Interviewer: The target is a bacterial GAF domain-containing protein: MGRREDVQRINEEIAARFSKIEADISAAGSIAGLFEVLVDRIEREFSVPFVWLTLINRPNAAPLIEEVNASESLKGRLCVISSELCETMLPEGLQPVLANKDLQPFYKLMPSQRKYFVRSVAVVPFALGGQIIGTWNNGDADADRYTAQMDTALLSSLARRISAQLTQLAASKHVAPDHKQDNEQPGGLHG

The starting design is a 65-residue minibinder: RTEEEERLVRIYKAIEEYRRRGGRISIRELARRHGLSESAARKALKNRRYSPEFFEHVFSLIRQR

Predicted starting complex, target first:
């Protein structure tokens, strides 16, 4: 049936667009670079008007928060939250949450300047070492962009790739936690 | 119902062709190629609901039925 083959082919094409982003994520050499690529690709390839990040305020997230805050292209895109809020918003762990109703709780995940224009959200958790450490979040002014009934398989697949690369990069940073902080800024240091 | 599904396929293909061409195709020609009215094509290109996530979701449901 040509119609069923068309639908199959379309789904494969969309999955391939996600896979291309996943490959770019896996090639990222730094935590900041990973999120810069993610945000850029989601905005350009999927025309998402509001893309931002949430990180959980834990000691093991401190390097992530520091790198994201230092990135010029990620300026204004980070919201740092408590573990308790994250658990409230994501009771099923790494399962993405899509919503277009009762958005008030989700406003706590957003940088403040975005709250009034968002009518639907996709909140996509990612992990560090198997534990949720943050979310990638998409927002749209159209309430129909993200609904609770939508399939999340592609979002979950991308999140797994984010999690894998973050864990790999953080392990490298954990082995040498001070090599970037203490010695990288000695450019006129002899004082 | 099948007609709605076929219309969504045409809409997706029109949006994808427009994107691949960087918008270098007239709405009239795009509509003609994909069996849409000019009004439907113009509306489809502006409709933020018609995202890749939306099409993947809807077509996954269709395929599973």
């Amino acid at each position: 049936m040509g119609r069923r083959e068309d639908v199959q082919r379309i789904n494969e094409e969309i999955a391939a667009r996600f896979s291309k982003i996943e490959a770019d994520i896996s090639a990222a050499g730094s935590i900041a670079g990973l999120f810069e690529v993610l945000v850029d690709r989601i905005e350009r390839e999927f025309s998402v008007p509001f893309v931002w990040l949430t990180l959980i305020n834990r000691p093991n997230a401190a390097p992530l928060i520091e790198e994201v805050n230092a990135s010029e292209s990620l300026k204004g895109r980070l919201c740092v939250i408590s573990s308790e809020l994250c658990e409230t918003m994501l009771p099923e762990g790494l399962q993405p949450v899509l919503a277009n109703k009762d958005l008030q709780p989700f406003y706590k995940l957003m940088p403040s300047q975005r709250k009034y224009f968002v009518r639907s959200v996709a909140v996509v958790p990612f992990a560090l070492g198997g534990q949720i450490i943050g979310t990638w979040n998409n927002g749209d002014a159209d309430a129909d962009r993200y609904t609770a009934q939508m399939d999340t398989a592609l979002l979950s697949s991308l999140a797994r790739r984010i999690s894998a690369q973050l864990t790999q990069l953080a392990a490298s940073k954990h082995v040498a936690p001070d090599h970037k902080q203490d010695n990288e800024q000695p450019g006129g240091l002899h004082g | 119902r099948t007609e709605e599904e076929e219309r969504l396929v045409r809409i997706y293909k029109a949006i994808e062709e427009y994107r691949r061409r960087g918008g270098r195709i007239s709405i009239r020609e795009l509509a003609r190629r994909h069996g849409l009215s000019e009004s439907a094509a113009r509306k489809a290109l502006k409709n933020r609901r018609y995202s890749p996530e939306f099409f993947e979701h809807v077509f996954s449901l269709i395929r599973q039925r």

How does it sit?

Designer: Binder helices 1 and 4 lie against a helical target surface that includes Val7, Ile10 and Ile14. The loop before helix 4 reaches the target's Asp140 and Arg145. The structures and outcomes discussed here are all computed predictions, unchecked by experiment.

Interviewer: What happens with glutamate in place of Ser51 in that binder loop?

Designer: The mutation is predicted to diminish binding. Serine rests against target Arg145, which glutamate might seem to suit, but the mutant cannot be placed reliably, leaving the cause unclear. The starting sequence remains our working design.

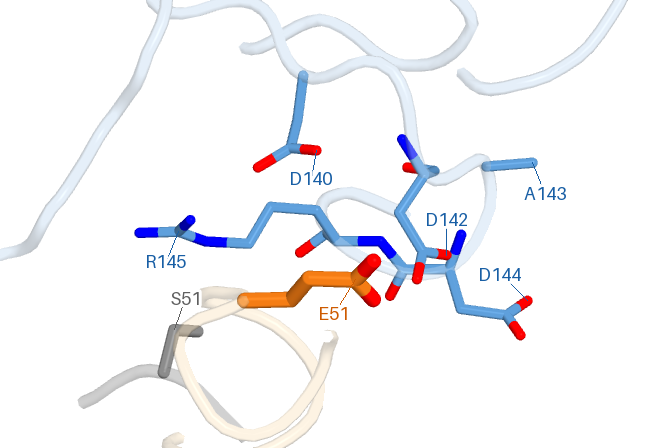
Glutamate (orange) in place of Ser51 (gray), overlaid on the earlier pose near target Asp144 and Arg145 (blue). These views use one predicted model apiece and draw its polar contacts as dashes; the text follows the consensus of the predictions, so the two can differ.

Interviewer: And phenylalanine in place of Glu53, on helix 4?

Designer: Predicted binding is essentially unchanged. The ring keeps glutamate's contact with target Phe18 and adds Tyr146 and Leu155, so extra packing does not guarantee a gain. Glu53 stays.

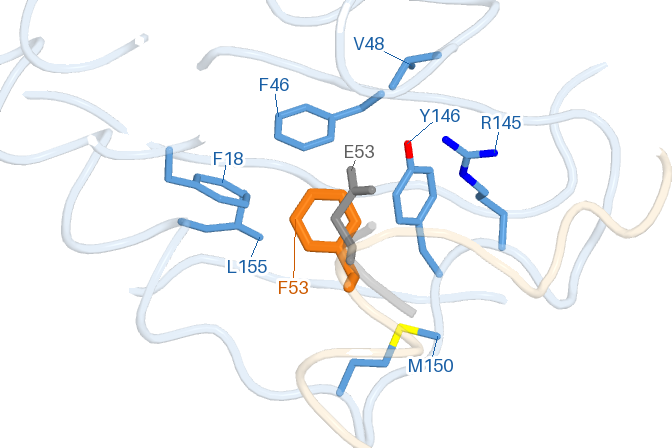
Phenylalanine in place of Glu53, with target Phe18, Tyr146 and Leu155.

Interviewer: What about leucine in place of Arg1, at the binder's tip?

Designer: That is predicted to stabilize the complex. Arginine has no lasting partner, whereas leucine lies against target Arg3 and Val7. A nonpolar side chain probably suits valine and avoids bringing positive charge toward Arg3. Leu1 joins the working design.

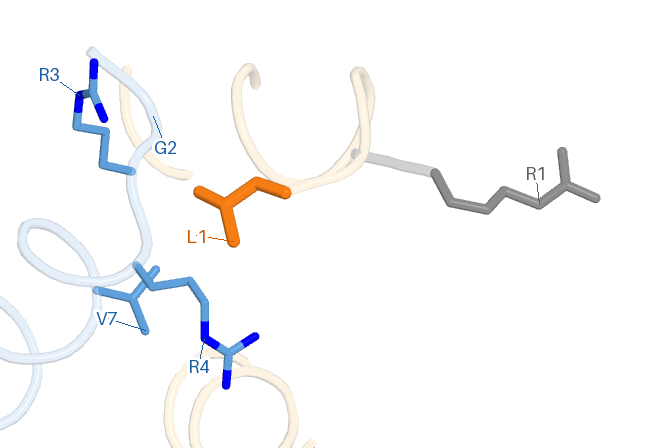
Leucine in place of Arg1, with the old binder overlaid on the new pose near target Arg3 and Val7.

Interviewer: How does tyrosine in place of Phe59 fare on helix 4?

Designer: It is predicted to destabilize the complex severely. Phenylalanine nestles against target Val7 and Ile10, while the mutant has no dependable pose. The added hydroxyl may be costly to bury in that nonpolar patch. Phe59 stays.

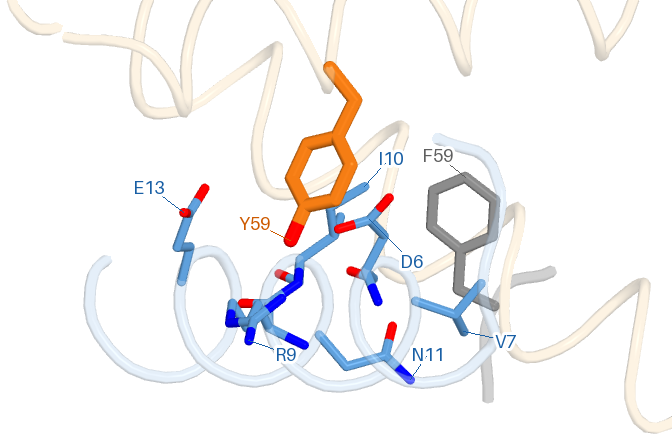
Tyrosine in place of Phe59, overlaid on the earlier pose near target Val7 and Ile10.

Interviewer: And arginine in place of Pro52, where that helix begins?

Designer: This mutation is predicted to diminish binding sharply. Proline sits against target Phe46, and a long, charged residue may fit poorly there, though the mutant's placement is too uncertain to tell. Pro52 is retained.

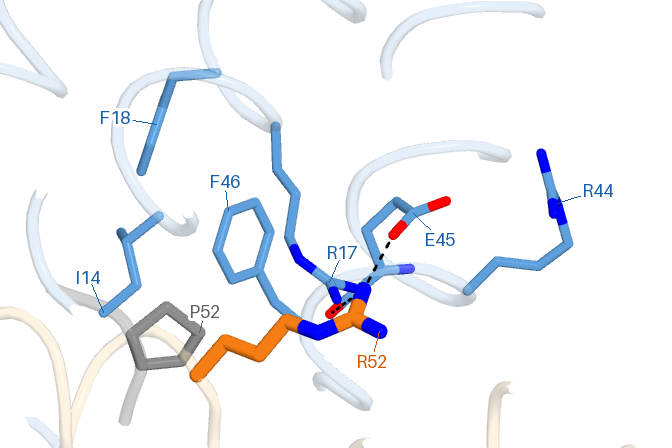
Arginine in place of Pro52, with target Arg17, Phe18 and Phe46.

Interviewer: On helix 1, what does aspartate in place of Glu6 do?

Designer: It is predicted to boost binding. Glu6 pairs with target Arg3 in the starting design but has no consistent contact in the working design. Aspartate forms that salt bridge, perhaps because its shorter chain positions the charge better. Binder Val9 also switches from target Ile10 to Arg3, while binder Arg10 and Lys13 come near that arginine's like charge. The mutation is kept.

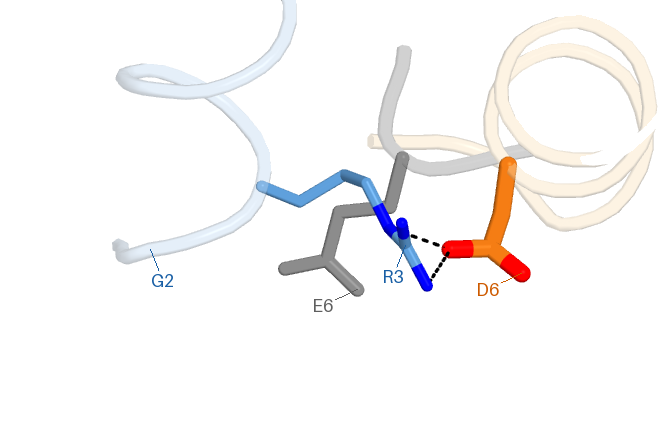
Aspartate in place of Glu6, with target Gly2 and Arg3.

Interviewer: What about alanine in place of Ser51?

Designer: Alanine is predicted to destabilize the complex. Both residues touch target Arg145, so the contacts offer no explanation. Serine's hydroxyl may help shape the loop, and the working design keeps it.

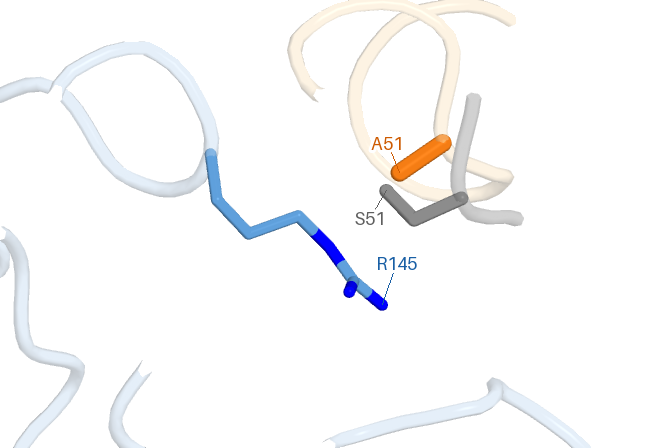
Alanine in place of Ser51, beside target Arg145.

Interviewer: And tyrosine in place of Glu56, on helix 4?

Designer: That is predicted to boost binding greatly. Glutamate touches target Ile14 and Leu154 but sits near the negatively charged Asp151. Tyrosine packs against all three and against target Asn11, to which its backbone also hydrogen-bonds. Relief of repulsion and fuller packing probably both help. Tyr56 is carried forward.

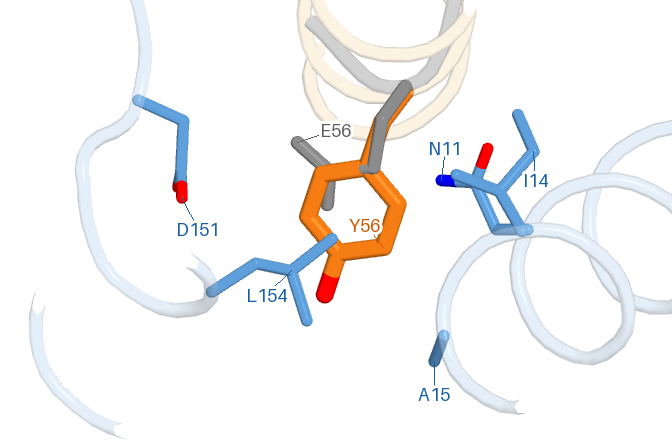
Tyrosine in place of Glu56, with target Asn11, Ile14, Asp151 and Leu154.

Interviewer: What follows from aspartate in place of Val9, on helix 1?

Designer: It is predicted to destabilize the complex greatly. Valine leans on target Arg3, and no trustworthy arrangement emerges for the mutant. A charge may be unwelcome so near target Val7 and Ile10. Val9 stays.

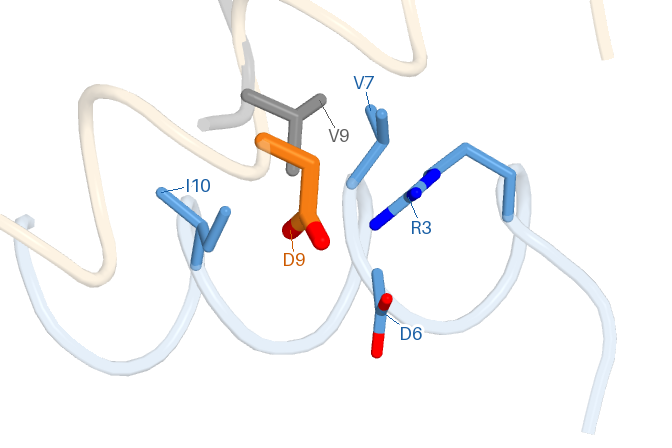
Aspartate in place of Val9, overlaid on the earlier pose near target Arg3, Asp6, Val7 and Ile10.

Interviewer: And the longer glutamate in place of Val9?

Designer: Glutamate is predicted to diminish binding sharply. It trades valine's packing for a salt bridge with target Arg3, but the binder shifts. Binder Lys13 loses its salt bridge to target Asp6, and binder Ile62 its backbone hydrogen bond to target Arg4. Both acids suggest that this position suits a compact, nonpolar residue, so valine remains.

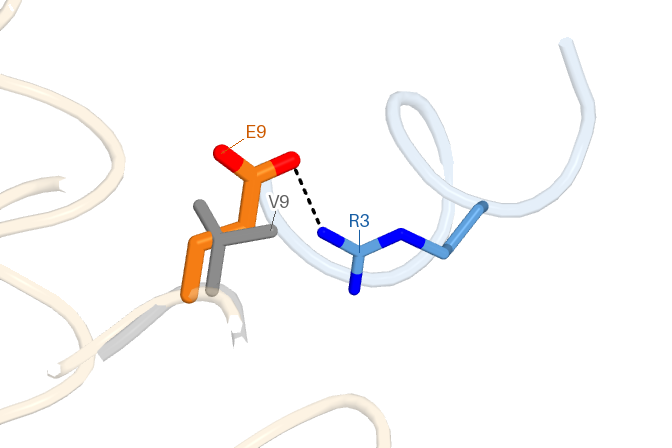
Glutamate in place of Val9, with the old binder overlaid on the new pose beside target Arg3.

Interviewer: How about methionine in place of Arg48, in the loop?

Designer: The mutation is predicted to destabilize the complex. Although near target Arg145, arginine forms a salt bridge with target Asp140, touches Asp142 and hydrogen-bonds to the backbone of Ser47. Methionine merely rests on Ser47, and new packing elsewhere apparently cannot replace those polar links. Arg48 stays.

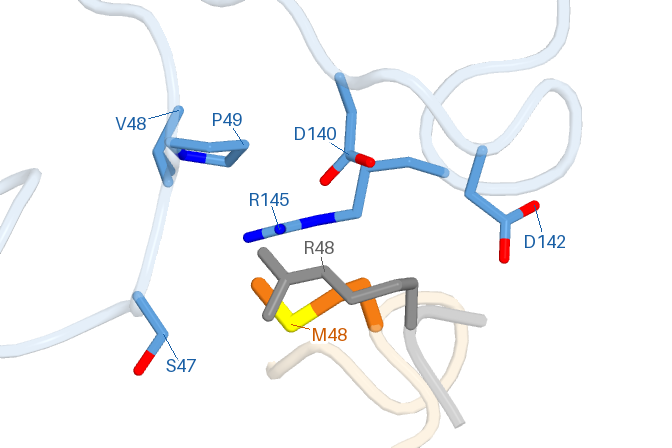
Methionine in place of Arg48, with target Ser47, Asp140 and Asp142.

Interviewer: And leucine in place of Arg63, on helix 4?

Designer: Leucine is predicted to stabilize the complex. It gives up a hydrogen bond to target Gln8 but still touches Val7 and Gln8, adding packing and a backbone hydrogen bond with target Arg4. Binder Arg65 also exchanges a like-charge approach to Arg4 for a backbone hydrogen bond. Less positive charge here plausibly lets Arg4 settle in. Leu63 enters the working design.

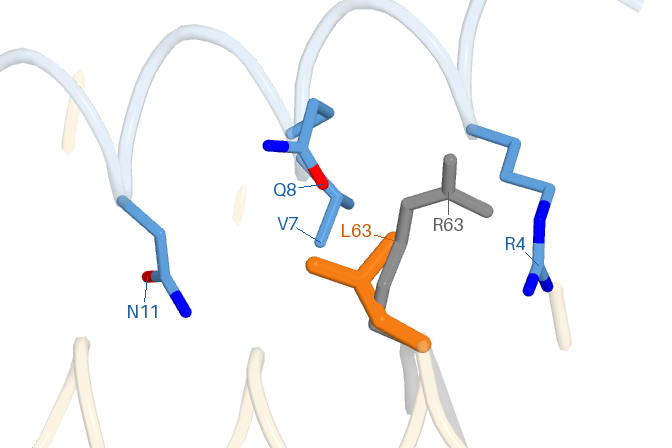
Leucine in place of Arg63, with target Arg4, Val7 and Gln8.

Interviewer: What does leucine in place of Ser51 do?

Designer: It is predicted to diminish binding greatly. Contact with target Arg145 persists, but binder Asp6 loses its salt bridge to target Arg3, and binder Val9 its packing there. Despite new contacts with target Gly2 and Ile14, the bulk may disturb how the binder sits. Serine stays.

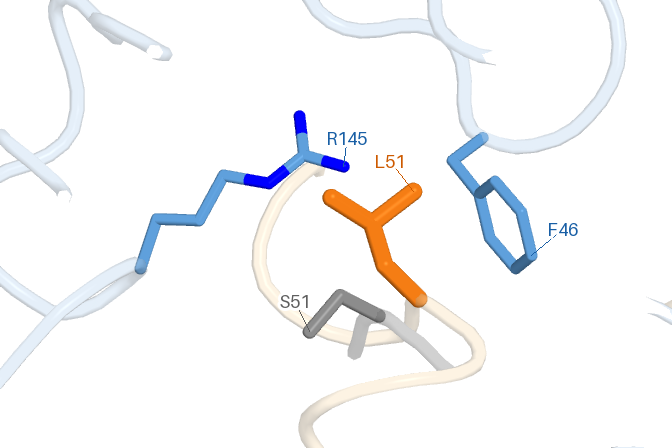
Leucine in place of Ser51, with target Phe46 and Arg145.

Interviewer: And tryptophan in place of Pro52?

Designer: That is predicted to destabilize the complex severely. Tryptophan keeps the contact with target Phe46 and reaches Ile14, Phe18 and Leu154, yet binder Leu63 and Arg65 each lose a contact with target Arg4. As with arginine, a large residue may be a poor substitute for compact, rigid proline at the helix's start. Proline remains.

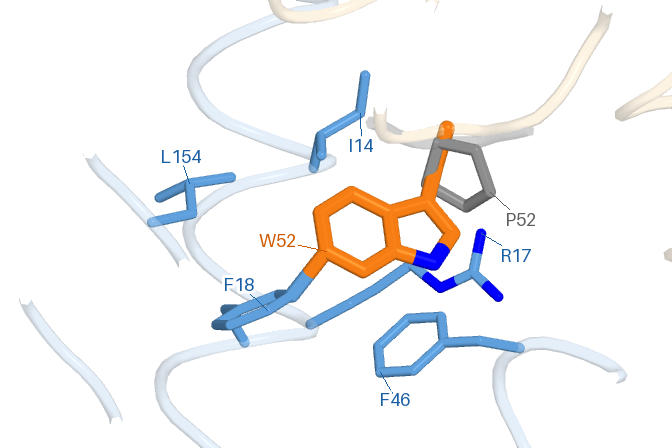
Tryptophan in place of Pro52, with target Ile14, Phe18, Phe46 and Leu154.

Interviewer: What about aspartate in place of Ser51?

Designer: Aspartate is predicted to diminish binding sharply, so it is not kept. It preserves the packing on target Arg145 and adds a salt bridge, while binder Pro52 and Glu53 gain packing, none of which explains the result. Across the mutants here, the loop seems to prefer something small, polar and uncharged.

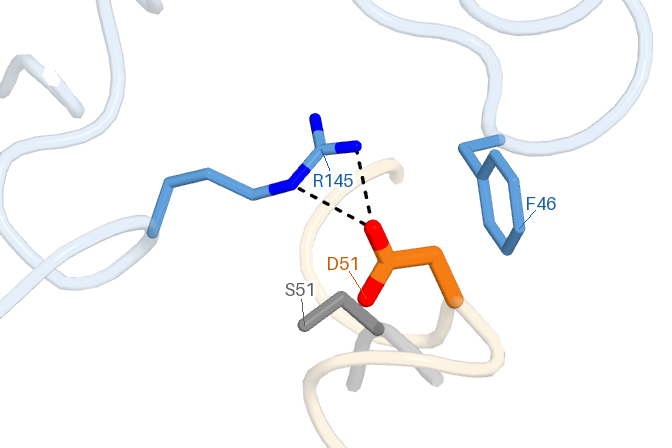
Aspartate in place of Ser51, with target Phe46 and Arg145.

Interviewer: Which design comes out best overall?

Designer: The one carrying Leu1, Asp6, Tyr56 and Leu63, which together are predicted to boost binding greatly over the start: LTEEEDRLVRIYKAIEEYRRRGGRISIRELARRHGLSESAARKALKNRRYSPEFFYHVFSLILQR

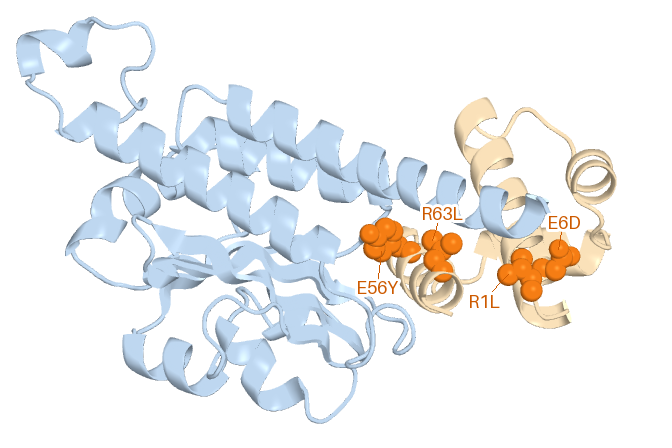
The final complex, with the target pale blue, the binder pale orange and side chains that differ from the start as orange spheres.

Interviewer: So what does this target want from a binder?

Designer: The predictions favor nonpolar side chains around target Val7, supplied by binder Leu1, Phe59 and Leu63, and a neutral aromatic, Tyr56, against target Ile14 and Leu154. They favor opposite charges at particular spots: binder Asp6 with target Arg3, and binder Arg48 with target Asp140. They also favor keeping the binder's compact Val9, Ser51 and Pro52.

They disfavor acids at binder positions 9, 51 and 56, bulk at 51 or 52, removing Ser51's hydroxyl and adding one to Phe59. An extra salt bridge or more packing is not enough to boost predicted binding, especially when contacts elsewhere are lost.